Designing a minibinder against glutathione-dependent formaldehyde-activating enzyme

The target was glutathione-dependent formaldehyde-activating enzyme from Pseudomonadota.

Target sequence: MDTRQANGSCLCGKIKVKLGAFNSQVYACHCGMCRKWSGSLLMSVDAGKSVQFEGEEYIQVYDSSAWAERGFCKNCGTHLFYRVKATQDYFLPIGLLDDIQDDQVQFVSQIYIDRKPAYFSFANPTQTMTEAQVMAMFAAPEE

Starting binder sequence: NSEEEREAYLDLMRRIAKEHKERLRREMRAAGATDEEIEEEIEIAMEDMSLPAIKVLNALFNQ

Every structure and effect on binding described here was computed, so each is a plausible estimate rather than a measurement.

1. The variant p.Pro52Ser + p.Asn58Asp scored above the starting design and became the running best. Binder Pro52 had rested on target Tyr82, whereas serine touched target Trp67 and Phe91 and hydrogen-bonded to Trp67, which a proline side chain cannot do. Binder Asp58 preserved the hydrogen bond to target Tyr27. The new bond may have helped, although neither substitution was tested alone.

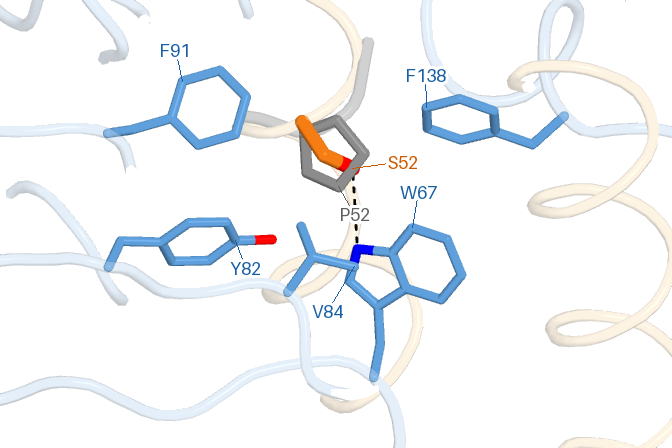
The p.Pro52Ser site, with the old side chain in gray, the new in orange, and target residues including Trp67, Tyr82 and Phe91 in blue. The close-ups each come from a single predicted structure, whose polar contacts are dashed; only those that persist from model to model count as bonds in the text.

2. With p.Leu57Ala + p.Leu60Ala, predicted affinity was essentially unchanged, and both leucines stayed. Binder Leu57 had lain against target Tyr27, Met129 and Met137, while alanine only grazed the methionines. Binder position 60 lost a faint contact with Met137. Neither large side chain appeared essential.

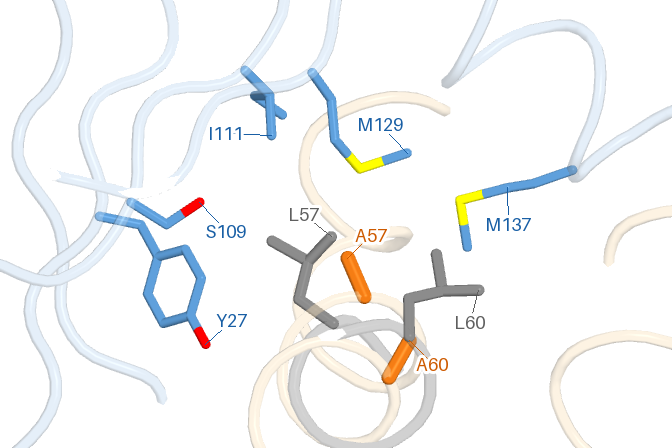
The p.Leu57Ala + p.Leu60Ala sites beside target Tyr27, Met129 and Met137.

3. The pair p.His20Thr + p.Leu51Val was predicted to strengthen binding and was carried forward. Binder Leu51 had leaned on target Tyr82, and the shorter, branched valine also met Leu42 and Phe91. Binder Met49 gained a backbone hydrogen bond to Tyr82, while position 20 loosened its contact with target Ala66. Valine plausibly fitted this hydrophobic patch better.

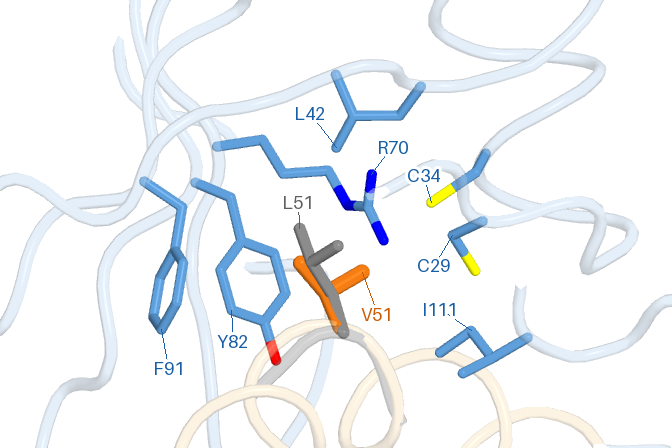
The p.Leu51Val site among target Leu42, Tyr82 and Phe91.

4. For p.Glu47Arg + p.Ile54Leu, the predicted effect was negative. Binder Glu47 had formed a salt bridge with target Arg115 and a hydrogen bond to the Met33 backbone. Arginine paired with target Glu131 instead, perhaps a poor exchange. Binder Leu54 kept its contact with target Tyr27 but traded Phe91 for Ile111, so either substitution could have been responsible.

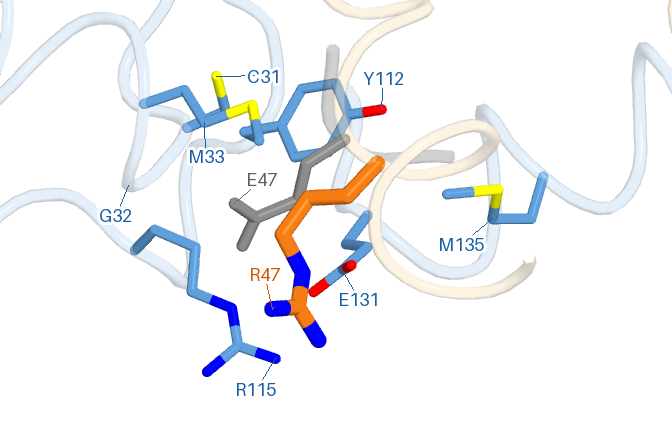
The p.Glu47Arg site with target Met33, Arg115 and Glu131.

5. Predicted affinity decreased with p.Arg14Gly + p.Ile44Val + p.Val51Phe. Binder Phe51 added contacts with target Tyr27, Cys29 and Ser44, but binder Ser52 lost its bond to target Trp67, suggesting that the bulky ring disturbed its neighbors. Glycine removed binder Arg14's hydrogen bonds to the target backbone, and position 44 remained marginal.

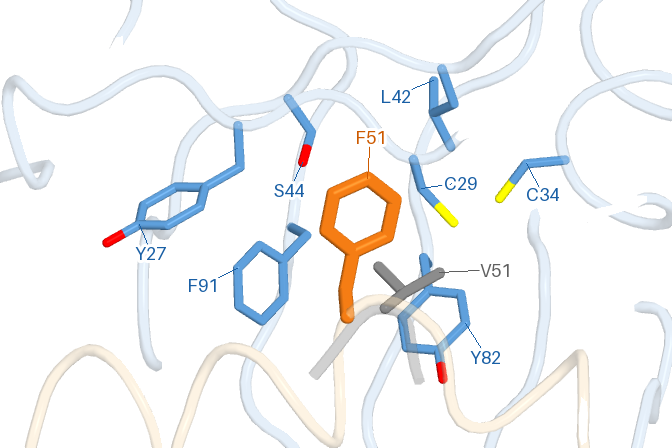
The p.Val51Phe site surrounded by target Tyr27, Leu42, Tyr82 and Phe91.

6. The combination p.Met49Phe + p.Ser50Asp + p.Phe61Leu scored far below the running best. Binder Asp50 lost serine's hydrogen bond to target Tyr112 and placed a charge against Cys29 and Cys31, where shedding water was probably costly. Binder Phe49 still met target Trp67 and Phe138 but lacked the backbone bond to Tyr82. Binder position 61 stayed against target Gln127.

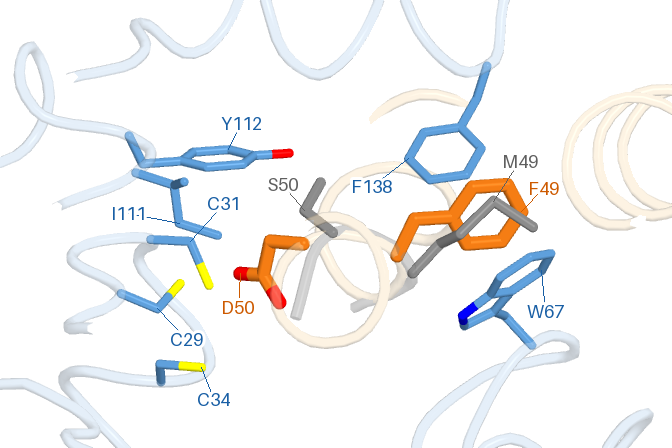
The p.Met49Phe + p.Ser50Asp sites with target Cys29, Cys31, Trp67 and Tyr112.

7. A binder carrying p.Leu12Tyr + p.Met46Ile + p.Lys55Leu was predicted to bind more weakly. Binder Lys55 had made salt bridges with target Asp46 and Asp89, which neutral leucine could not replace. Binder position 12 also left target Trp67, while position 46 stayed on target Met135. The lost charge pairing offered the simplest explanation.

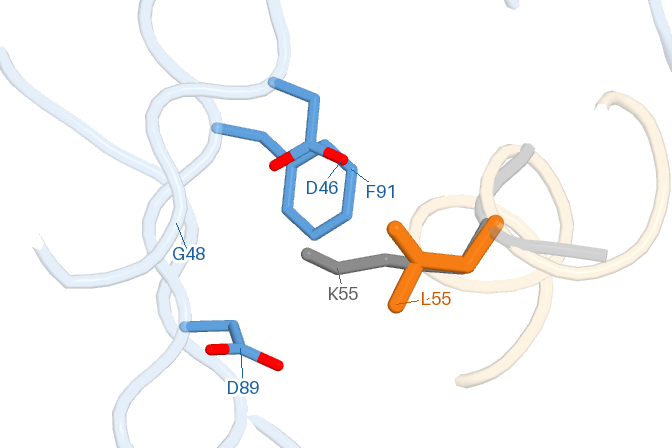
The p.Lys55Leu site near target Asp46, Asp89 and Phe91.

8. The predicted effect of p.Met46Trp + p.Glu47Tyr + p.Ser50Val was strongly negative. The original binder residues had engaged target Met135, Arg115 and Tyr112, respectively. The variant could not be placed reliably on the target, so its contacts were unknown. Crowding and lost polar interactions were only possible explanations.

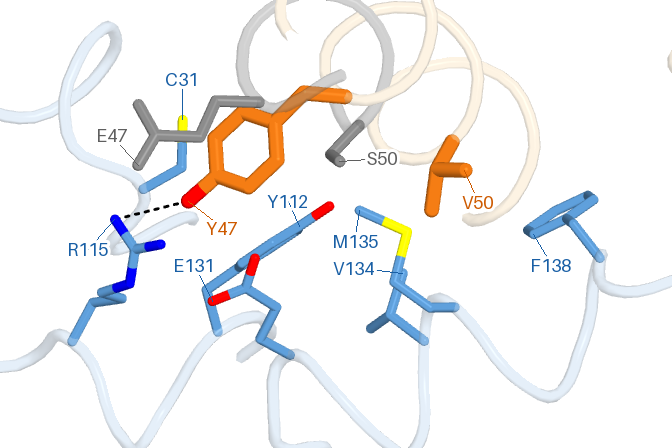
The p.Glu47Tyr + p.Ser50Val sites with target Cys31, Tyr112 and Arg115.

9. Predicted affinity increased with p.Leu10Val + p.Val56Pro + p.Phe61Asn, making this the running best. Binder Pro56 kept valine's contact with target Met137 and added Phe138. Binder Val10 only brushed those residues, and Asn61 stayed beside target Gln127. The backbone at binder positions 46 and 47 gained hydrogen bonds to target Tyr112. Proline often bends helices, so a small repositioning may have contributed.

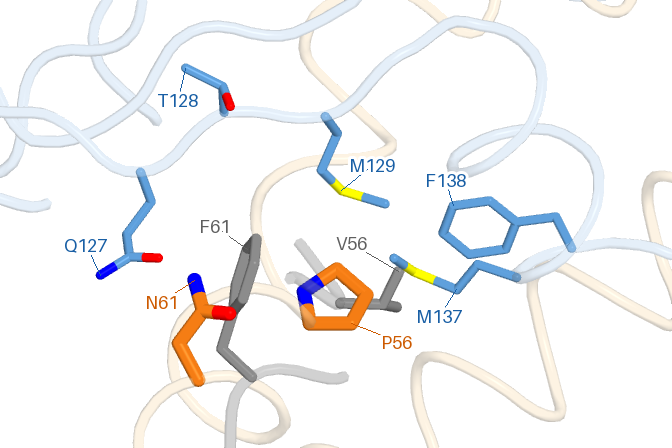
The p.Val56Pro + p.Phe61Asn sites beside target Gln127, Met137 and Phe138.

10. Together, p.Ile16Trp + p.Glu47Asp + p.Leu60Ala were predicted to weaken binding. Binder Asp47 retained the salt bridge to target Arg115, but lost glutamate's bond to the Gly32 backbone and sat near the similarly charged Glu131. Binder Trp16 met the same partners as isoleucine, and Ala60 had been tolerated earlier, making the shortened acid the leading suspect.

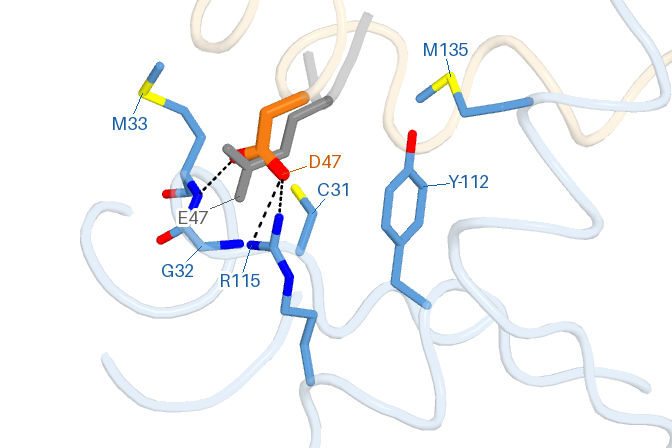
The p.Glu47Asp site with target Gly32, Tyr112 and Arg115.

11. The variant p.Arg14Ser + p.Lys18His + p.Leu60Ile scored about level with the running best and was not retained. Serine gave up binder Arg14's hydrogen bond to the target Met137 backbone and most of its contact with Phe138, apparently at little cost. Binder positions 18 and 60 had hardly engaged the target to begin with.

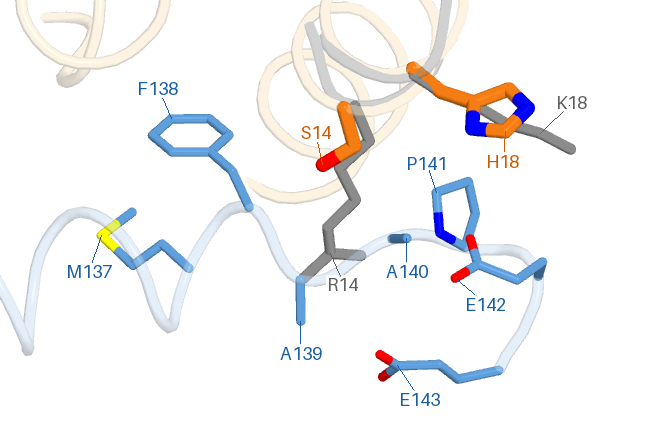
The p.Arg14Ser + p.Lys18His sites along target Met137 through Glu143.

12. With p.Met13Gly + p.Leu24Phe + p.Leu60His, predicted affinity decreased sharply. Binder Met13 had nestled against target Trp67 and Phe138, and binder Leu24 against target Ala66. No dependable bound arrangement emerged for the variant. Glycine would remove that packing against the aromatic rings and could destabilize the first helix, though its share of the effect was uncertain.

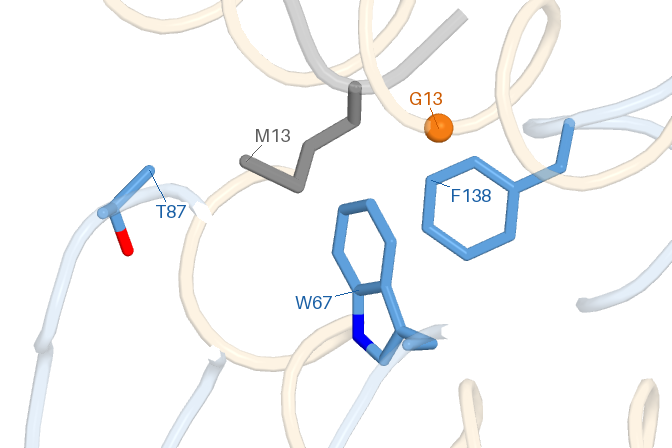
The p.Met13Gly site with target Trp67, Thr87 and Phe138.

13. The predicted effect of p.Glu3Leu + p.Asn62Ser was roughly neutral, leaving the running best in place. Neither original binder residue had a persistent target contact. Leu3 also had none, and Ser62 merely skimmed target Gln25, consistent with both positions being peripheral.

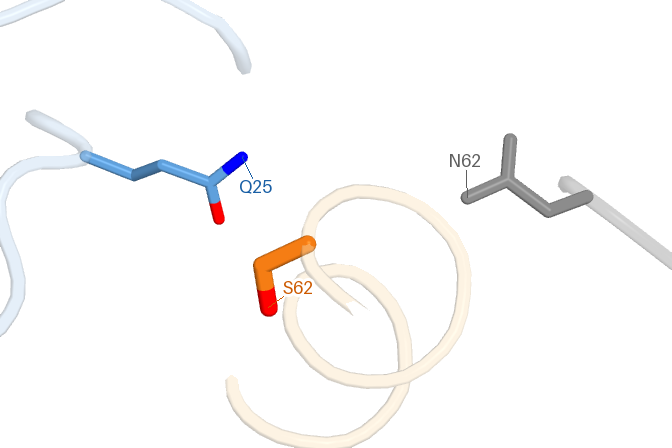
The p.Asn62Ser site near target Gln25, with the old binder overlaid on the new pose.

14. The pair p.Leu12Arg + p.Met13Leu scored below the running best. Binder Leu13 still contacted target Trp67 and Phe138, and position 12 still only grazed target Thr87, so the direct contacts explained little. Elsewhere, binder Ala17 and Met46 lost contact with Trp67, hinting at a subtle change in how the helices sat.

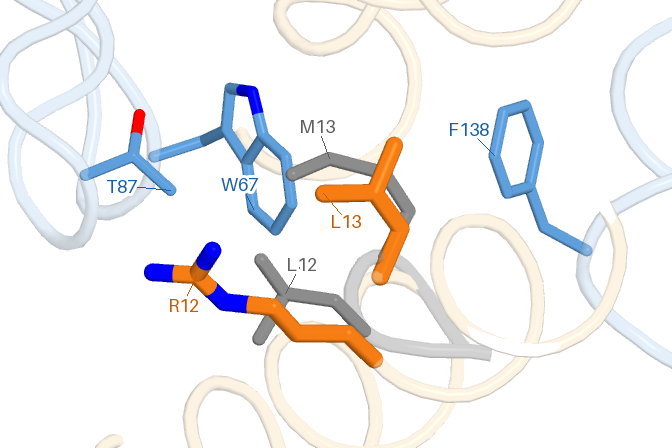
The p.Leu12Arg + p.Met13Leu sites beside target Trp67, Thr87 and Phe138.

15. A binder with p.Arg14Val + p.Leu24Phe + p.Asp48Leu was predicted to bind far more weakly. Binder Asp48 had hydrogen-bonded to target Ser64 and Ser65, paired with Arg70, and bonded through its backbone to Tyr82. Leucine kept only a contact with target Met33. Losing that polar network probably mattered greatly, although binder positions 14 and 24 also disengaged.

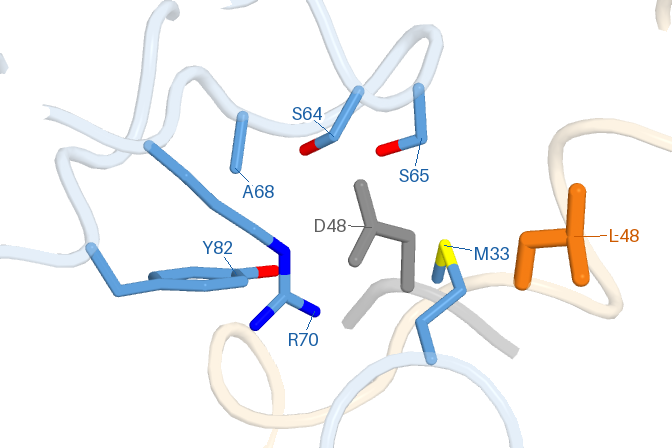
The p.Asp48Leu site among target Met33, Ser64, Ser65 and Arg70.

16. Predicted affinity held about steady with p.Val10Gln + p.Met49Val, and neither was kept. Binder Val49 reproduced methionine's contacts with target Trp67 and Phe138 and its backbone bond to Tyr82, suggesting that a smaller hydrophobic residue sufficed. Binder position 10 remained only lightly engaged.

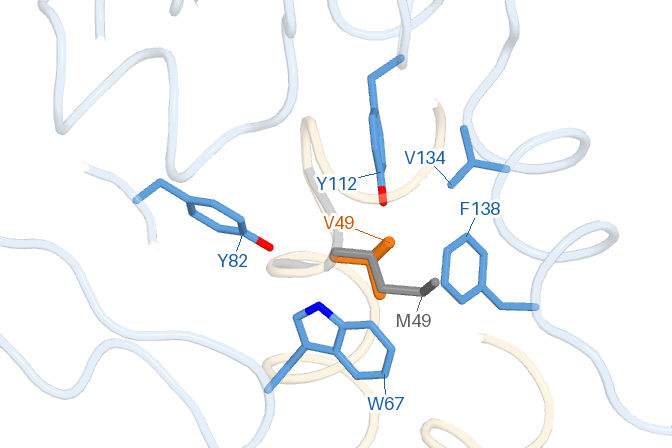
The p.Met49Val site with target Trp67, Tyr82 and Phe138.

17. For p.Asp48Ala + p.Lys55Arg, the predicted effect was negative. Binder Ala48 preserved the backbone bond to target Tyr82 but could not engage Ser64, Ser65 or Arg70. Binder Arg55 kept lysine's salt bridge to target Asp46 and added one to Asp89, so the missing carboxylate seemed the likelier cause.

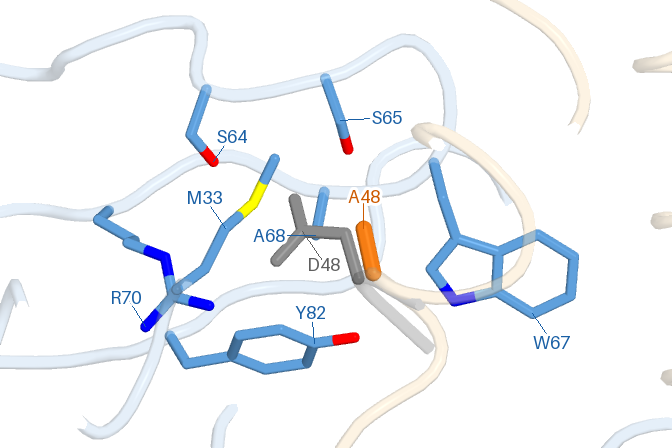
The p.Asp48Ala site with target Ser64, Ser65, Arg70 and Tyr82.

18. The variant p.Arg6Phe + p.Ser50Ala + p.Asn62Ser was predicted to bind more tightly and was adopted. Binder Phe6 reached target Met137, where arginine had made no lasting contact. Binder Ser50 had rested on target Tyr82, whereas alanine settled against Cys31 and Tyr112. Since binder Ser62 had appeared in a neutral variant, one or both hydrophobic substitutions probably accounted for the gain.

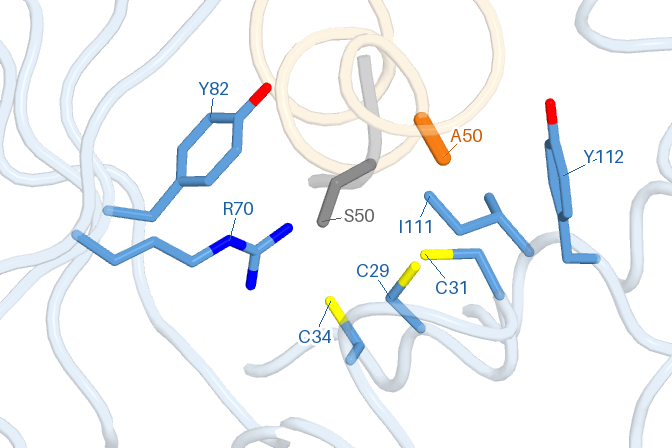
The p.Ser50Ala site among target Cys31, Tyr82 and Tyr112.

The overall best design was variant 18, which accumulated the substitutions of variants 1, 3, 9 and 18. It scored far above the start, and its interface was predicted with confidence.

Final binder sequence: NSEEEFEAYVDLMRRIAKETKERLRREMRAAGATDEEIEEEIEIAMEDMAVSAIKPLDALNSQ

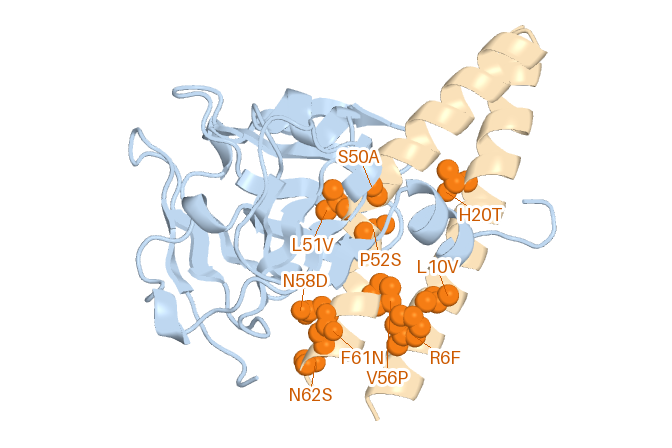
The final complex, with the target in pale blue, the binder in pale orange, and side chains that differ from the start as orange spheres.

The predictions favored a polar anchor on the binder's second helix. Binder Asp48 engaged target Ser64, Ser65 and Arg70, and both variants that replaced it scored lower. So did every variant that replaced binder Glu47, which ended up bonded to the target Gly32 backbone. Binder Lys55 supplied a positive charge for target Asp46 and Asp89. Binder Ser52 hydrogen-bonded to target Trp67, as binder Asp58 and Asn61 did to target Tyr27.

Around that anchor, the predictions favored hydrophobic side chains of fitting size: Met13 and either methionine or valine at binder position 49 against target Trp67 and Phe138, a small alanine at 50, and a compact valine at 51. Binder Phe6 and Pro56 covered target Met137 and Phe138, while positions 3, 14, 57, 60 and 62 tolerated at least some change.

The binder changes to avoid were removing the acid at 48, shortening or replacing the one at 47, adding charge or bulk at 50, putting aromatic rings at 24, 49 or 51, neutralizing Lys55, and replacing Met13. Because substitutions always came in groups, each of these preferences remained an inference about predicted binding.